# Mutating a minibinder against Candida viswanathii riboflavin kinase

The surface covered by this 63-residue minibinder spanned a largely hydrophobic helix of Candida viswanathii riboflavin kinase, the neighbouring strands, and loops bearing polar and charged side chains. All structures and binding effects described here were computed, and none was measured.

Target sequence: MTVQPENEGITFPIKQGSSIIAGFGRGSSELGIPTANVPINESLNKLSTGIYYGWCRLIPVTTQCDEIRKRVDGKEVLFNHGNNLTTDEVRVLPMVMSIGWNPYYHNKDKTAEVHIIHKFNKNFYGSKIEYVVLGYIRPELNFNSVDELIETINGDIKYAKEKLESDEKQGSEYF

Starting binder: MSEEEKRRKKVEEIEDILEDALEDEDILEEVDVDELVKELKENKVILTYRNLLRFMEVFELKR

The two are predicted to dock like this:
């Protein structure tokens, strides 16, 4: 068993729910969003920066209508509140969470970004999300090559799936 | 311009290039992904996970 010095005193799981927010960076792409920014709270703020794994599920907000909002660069983005998500897209799904510092803002608050390990062909801006963080994968990295970048991302996904598969609890048992 | 502001501008520039390449085949053909990664390293830029995924997608489309 290895103790992570950066996360000493942290007890997993960390379970939270929130609305998906825009985060501190520029808005999402037009091609759909495999990632979702979530607010930093006291539990997440205690985590070292780095990449974590766990489970999540999207929760459509059926009381909200579609709306168009503008990104800071002027591009229009549809906020559909998750109301077009399918049954497969709202089930409990594996995820990785990135905790980082946002270099765009002088207050240097941490950011949290969830990558849902599922293929989406639509965005879900304005949806709610519940998640459970189960463990640490790695620190943030700078990359020396494109191959290293790709290998690292694929390694994150592989590691997350392996850890989740070996867990004695099924993902739905956390929600 | 501060170093933090220069880094922010570099991140925005790279975000624009990746988004444009994913939407425009002519831009995709002209993007040099290896040069972009070199620029990230030289400027000590840490990309968001969203942008790392965009990088991977652009690279896969160019193969």
């Amino acid at each position: 068993m290895t103790v992570q010095p950066e996360n000493e005193g942290i007890t997993f799981p960390i379970k939270q729910g929130s609305s998906i927010i825009a985060g501190f960076g520029r808005g999402s792409s037009e091609l759909g969003i495999p990632t979702a920014n979530v607010p930093i709270n006291e539990s997440l703020n205690k985590l070292s920066t780095g990449i974590y794994y766990g489970w999540c599920r999207l929760i459509p907000v059926t009381t909200q209508c579609d709306e168009i909002r503008k990104r800071v660069d002027g591009k229009e983005v549809l906020f559909n509140h998750g109301n077009n998500l399918t049954t497969d897209e709202v089930r409990v799904l594996p995820m990785v969470m990135s905790i980082g510092w946002n270099p765009y803002y002088h207050n240097k608050d941490k950011t949290a970004e969830v990558h849902i390990i599922h293929k989406f062909n639509k965005n879900f801006y304005g949806s709610k999300i519940e998640y459970v963080v189960l463990g640490y994968i790695r620190p943030e990295l700078n990359f020396n090559s494109v191959d290293e970048l790709i290998e690292t991302i694929n390694g994150d996904i592989k590691y997350a799936k392996e850890k989740l598969e070996s867990d004695e609890k099924q993902g739905s048992e956390y929600f | 311009m501060s170093e933090e502001e220069k880094r922010r501008k570099k991140v925005e520039e790279i975000e624009d290039i990746l988004e444009d390449a994913l939407e425009d085949e002519d831009i995709l053909e002209e993007v040099d992904v290896d040069e972009l990664v070199k620029e990230l390293k030289e400027n000590k830029v840490i990309l968001t996970y969203r942008n790392l995924l965009r990088f991977m997608e652009v690279f896969e489309l160019k193969r």

The binder's helix 4 lay against the target's strands and helix, with Tyr49 among target Ile51, Val96, Ser98 and His115. Binder helix 3 sat beside target Asn144 to Val146, and helix 1 faced target Arg26, Arg71 and Tyr104. Each variant was made by mutating the best binder so far, called the incumbent, and was compared with it.

## E12N, K44R and M56A

Binder Glu12 in helix 1 rested on target Tyr104, loop residue Lys44 had no steady partner, and Met56 in helix 4 lay against target Ile150 and Ile153. With E12N, K44R and M56A together, predicted engagement was severely impaired. Asn12 and Arg44 held no lasting contacts, and Ala56 only grazed the target helix. Uncovering that hydrophobic surface may have been costly, but the mutations were not separated.

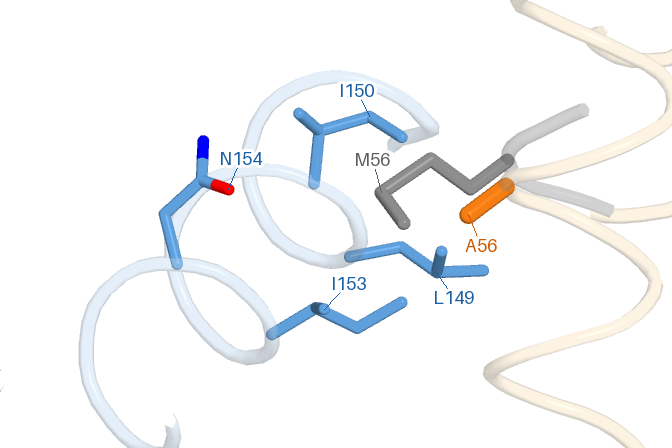
M56A is shown near Leu149, Ile150 and Ile153, with the old side chain gray, the new one orange and target residues blue. In every panel, a dashed line is a polar contact in that particular model; the discussion ignores those that don't recur across predictions.

## L53Q

Binder Leu53 in helix 4 touched target Pro34 and His115. The predicted binding call for L53Q was a large loss. The variant could not be placed reliably on the target, perhaps because a polar amide was poorly suited to a site that had buried leucine.

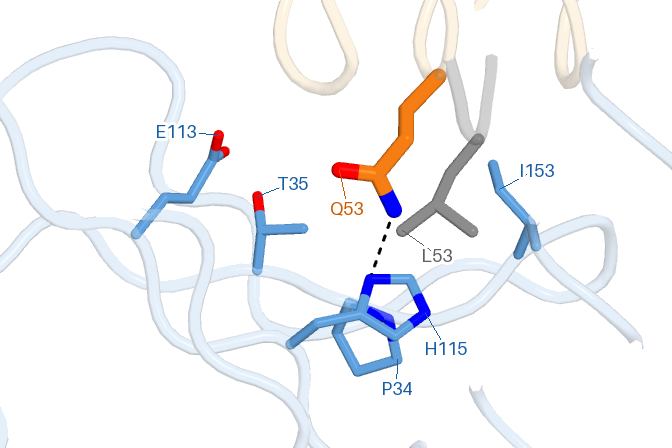
L53Q is shown near target Pro34, Thr35 and His115.

## V37A

Binder Val37 in helix 3 nestled against target Ser145 and Val146. When V37A was introduced, modelled binding was greatly weakened, and the starting design remained the incumbent. No dependable binding arrangement emerged. Valine's branched side chain probably supplied packing that alanine was too short to provide.

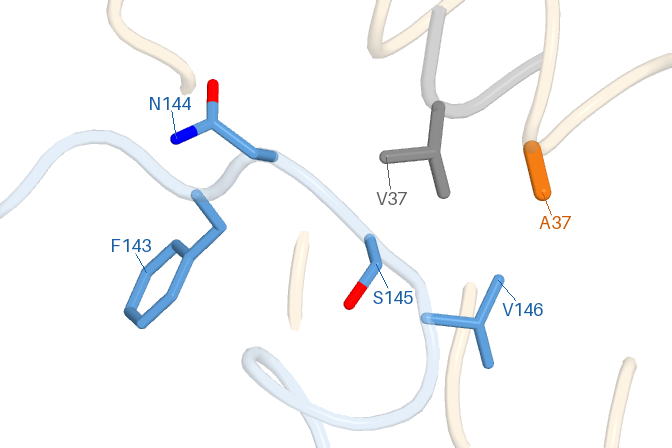
V37A is shown near target Ser145 and Val146.

## F55I

Binder Phe55 in helix 4 leaned on target Leu149. With F55I, predicted engagement was greatly enhanced, and this variant became the incumbent. Ile55 met the same leucine, while binder Glu23 gained a salt bridge to target Lys75. The smaller side chain may have let the binder settle more comfortably, although the contacts hardly explained so large an effect.

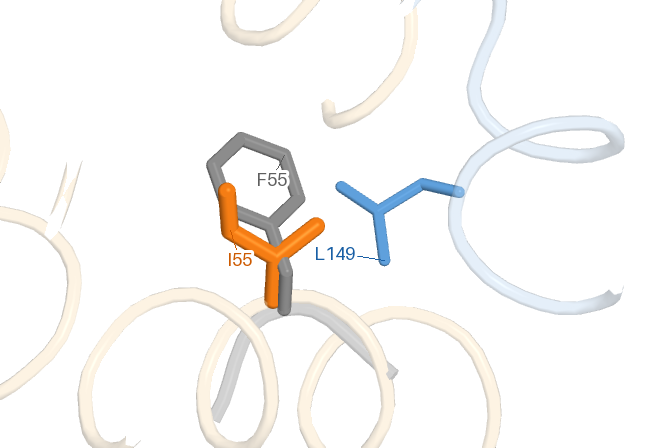
F55I is shown beside target Leu149.

## K41S

Binder Lys41 in helix 3 lay against target Asn144 and hydrogen-bonded to it. The computed call for K41S was essentially no change, so the incumbent stood. Ser41 gave up the packing but kept a hydrogen bond, suggesting that the polar contact mattered more than length or charge.

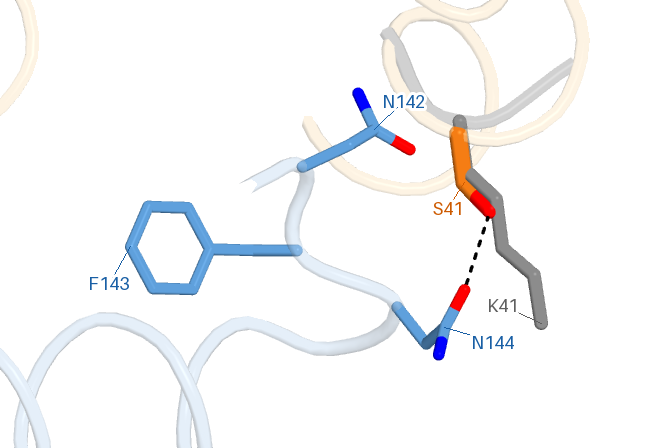
K41S is shown near target Asn142, Phe143 and Asn144.

## M56R

Binder Met56 now covered target Leu149, Ile150 and Ile153. When M56R was introduced, predicted binding stayed about level, and the mutation was not kept. Arg56 left Leu149, still covered both isoleucines and hydrogen-bonded to target Asn154. Its long hydrocarbon stem apparently stood in for methionine while its charged tip reached a polar neighbour.

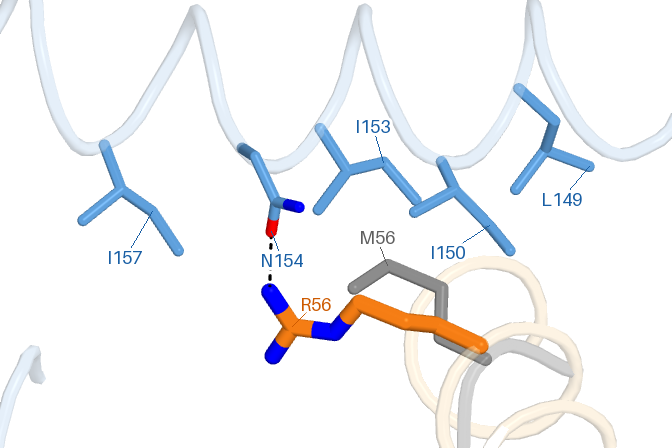
M56R is shown near target Ile150, Ile153 and Asn154.

## L52F

Binder Leu52 in helix 4 fitted among target Phe143, Leu149 and Ile153. With L52F, modelled engagement was sharply impaired. Phe52 touched the same residues, but binder helix 1 lost its Glu15 hydrogen bond to target Tyr104 and its Glu19 salt bridges to target Arg71 and Lys75. The bulkier ring may have wedged the binder away from these distant partners.

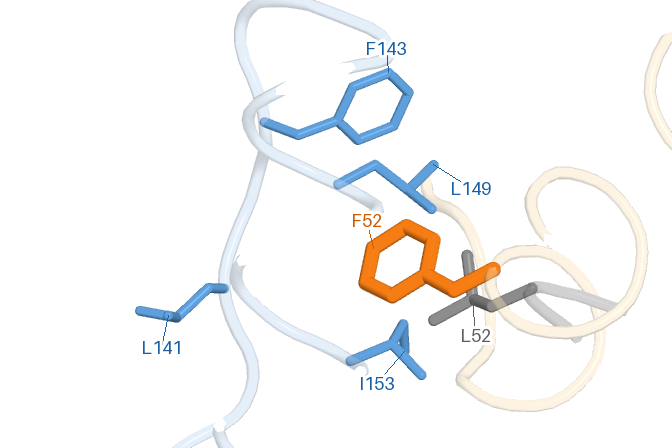
L52F is shown among target Phe143, Leu149 and Ile153.

## K41L

Binder Lys41 still packed against target Asn144 and hydrogen-bonded to it. The predicted call for K41L was a loss. Leu41 touched target Phe143 and Asn144 without the hydrogen bond, and helix 1 lost links to target Tyr104 and Lys75. Since serine had been tolerated, the missing polar group was a likely cause.

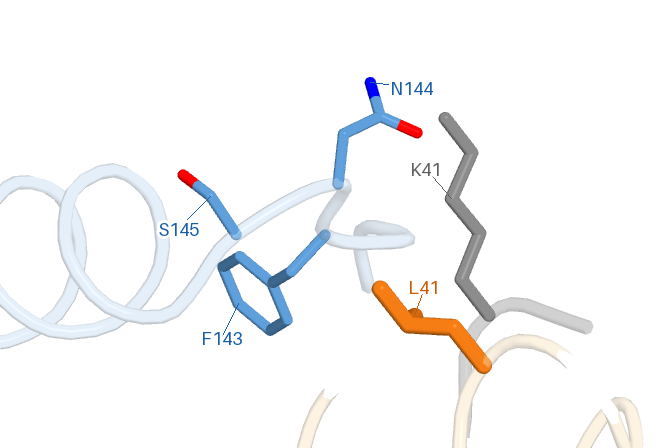
K41L is shown near target Phe143 and Asn144.

## E4V, V37A and L53F

Binder Glu4 in helix 1 brushed target His106, Val37 met target Ser145 and Val146, and Leu53 rested on target His115. When E4V, V37A and L53F were introduced, predicted binding was greatly weakened, and the F55I design remained the incumbent. The complex had no reliable geometry. V37A alone had done the same in the starting design, so little could be inferred about the other mutations.

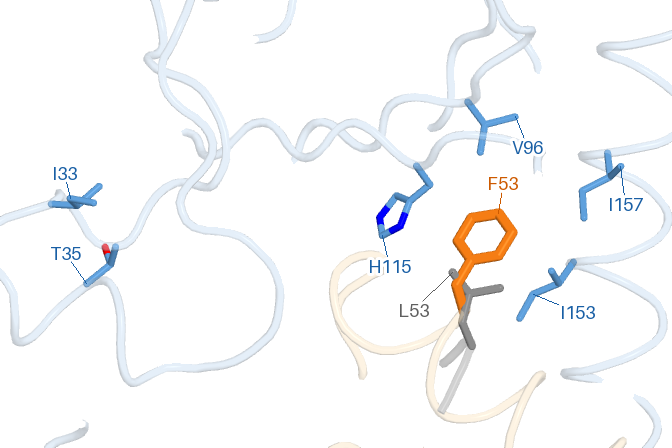
L53F is shown near target Ile33, Val96 and His115.

## E12Q

In the incumbent, binder Glu12 lay against target Arg26 and formed a salt bridge with it. With E12Q, predicted engagement was preserved, and the incumbent stayed. Gln12 kept the packing without the charge pair, which suggested that this salt bridge contributed little.

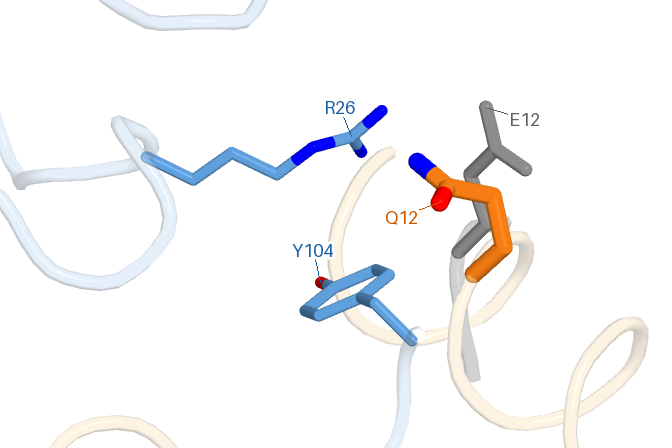
E12Q is shown near target Arg26 and Tyr104.

## D34E, M56R and E57K

Binder Asp34 in helix 3 touched target Val146. In helix 4, Met56 covered target Leu149, Ile150 and Ile153, and Glu57 skimmed target Leu31. The computed call for D34E, M56R and E57K was a gain, and all were carried forward.

Glu34 stayed on Val146, Arg56 again reached target Asn154, and Lys57 grazed target Ser29 and Ile33. Salt bridges formed from binder Glu19 and Asp20 to target Arg26, and from binder Arg54 to target Glu30, while Glu19 lost target Lys75. Better charge pairing may have helped. M56R alone had been neutral, and no single mutation could be credited.

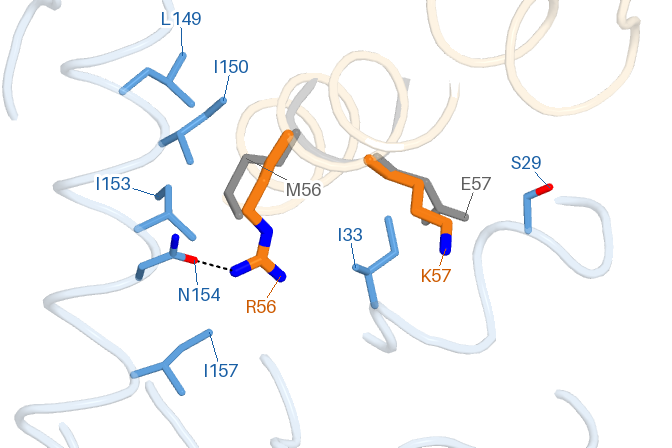
M56R and E57K are shown near target Ser29, Ile33, Ile150, Ile153 and Asn154.

## K41S in the new incumbent

Binder Lys41 had retained its packing and hydrogen bond with target Asn144. When K41S was introduced here, modelled binding was essentially unchanged, and lysine was retained. Ser41 again made the hydrogen bond, supporting the idea that a small polar group sufficed.

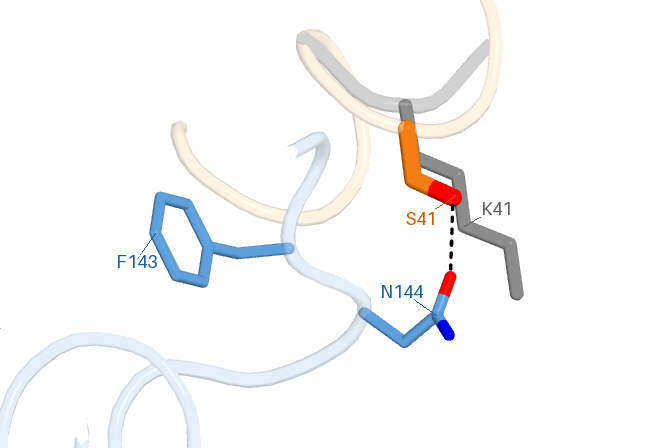
K41S is shown near target Phe143 and Asn144.

## E19D

Binder Glu19 in helix 1 lay against target Arg26 and formed salt bridges with it and target Arg71. With E19D, predicted engagement was preserved, leaving the incumbent in place. The shorter Asp19 kept Arg71, lost Arg26 and sat near the like charge of target Asp73. Binder Asp20 also lost Arg26, so these particular pairings seemed dispensable.

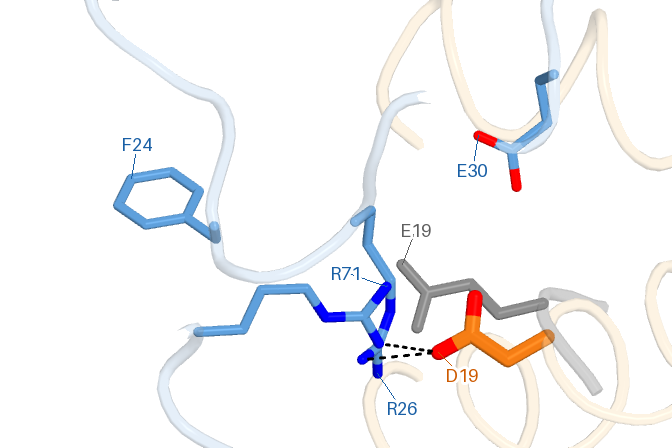
E19D is shown near target Arg26 and Arg71.

## K41S, L53N and R56N

Binder Lys41 bonded to target Asn144, Leu53 touched target Ile33 and His115, and Arg56 spanned target Ile150, Ile153 and Asn154. The predicted call for K41S, L53N and R56N was a large loss. The binder shifted, all three new side chains barely reached the target, and binder Glu19 lost its salt bridges. K41S alone had been tolerated, so suspicion fell on the short, polar asparagines facing hydrophobic surface, though their effects were not separated.

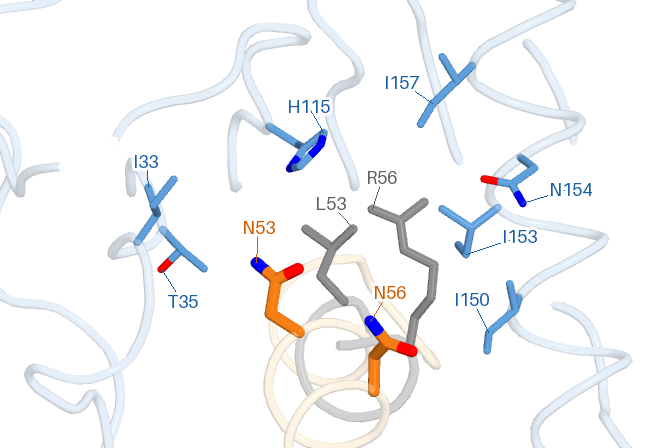
R56N and L53N are shown near target Ile33, His115, Ile150 and Ile153.

## L40A

Binder Leu40 in helix 3 had no persistent contact with the target. When L40A was introduced, predicted binding improved, and the variant became the incumbent. Ala40 only brushed target Asn142, while binder Ile55 gained contact with target Val146 and binder Glu23 approached the like charge of target Glu30. Repacking within the binder may have helped, but the contacts offered no clear explanation.

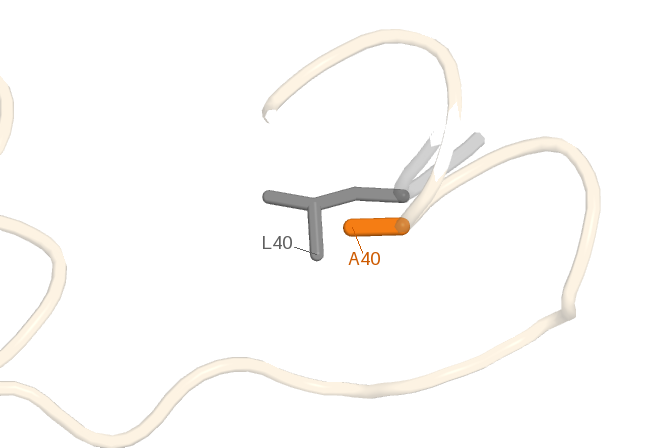
L40A is shown with no target residue close enough to be drawn.

## D16K

Binder Asp16 in helix 1 formed a salt bridge with target Arg26. With D16K, computed engagement was preserved, and the incumbent stood. Lys16 found no steady partner. The flexible lysine could presumably turn toward solvent, and the lost bridge may have been worth little.

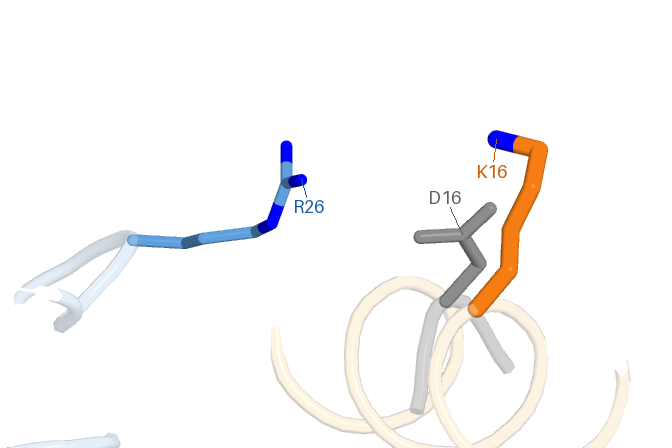
D16K is shown beside target Arg26.

## T48N

Binder Thr48, in the loop before helix 4, lightly touched target Glu113. The predicted call for T48N was no appreciable change, and threonine stayed. Asn48 made a similarly faint contact, as might be expected when one small polar residue replaced another.

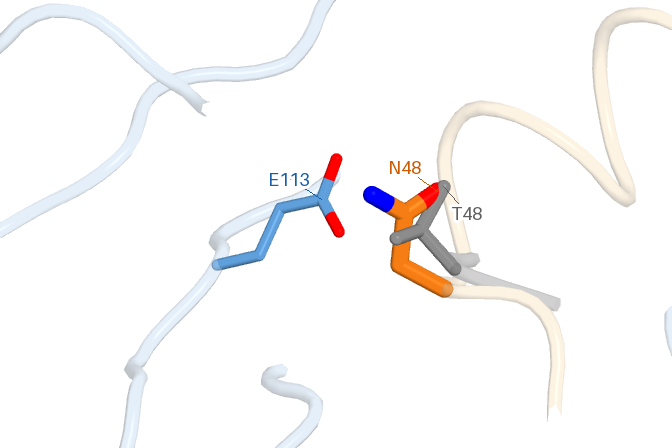
T48N is shown beside target Glu113.

## R8E

Binder Arg8 in helix 1 lay against target Pro103 and Tyr104. When R8E was introduced, modelled binding was essentially unchanged, and the mutation was not kept. Glu8 held both contacts and added target Tyr105, suggesting that packing here did not depend on the sign of the charge.

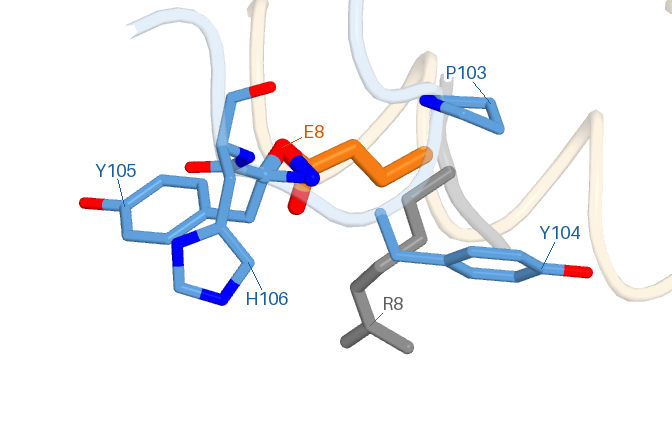
R8E is shown near target Pro103, Tyr104 and Tyr105.

## The resulting design

The best design carried D34E, L40A, F55I, M56R and E57K. It was predicted to bind far better than the start, and its interface was modelled with confidence.

Final binder: MSEEEKRRKKVEEIEDILEDALEDEDILEEVDVEELVKEAKENKVILTYRNLLRIRKVFELKR

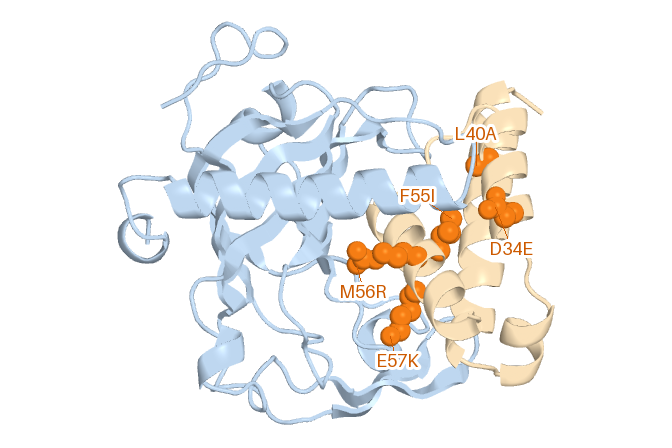
The whole final complex is shown with the target pale blue, the binder pale orange and side chains that differ from the start as orange spheres.

## What this target wants from a binder

The predictions favored closely fitted aliphatic side chains on helices 3 and 4: Val37 against target Ser145 and Val146, Leu52 among target Phe143, Leu149 and Ile153, Leu53 against target Ile33 and His115, and Ile55 against target Val146 and Leu149. Position 56 suited a long side chain, methionine or arginine, across target Ile150 and Ile153. Position 41 suited a hydrogen-bonding partner for target Asn144, and alanine was preferred to leucine at 40.

Binder Tyr49, hydrogen-bonded to target Asp156, and Arg50, paired with target Glu113, were prominent in both the starting and final models, but neither was mutated. Helix 1 tolerated single changes of charge or length at 8, 12, 16 and 19.

The predictions argued against phenylalanine at 52 or 55, alanine at 37, glutamine at 53 and leucine at 41. Short side chains at 56 also looked unfavorable, although they were tried only alongside other mutations.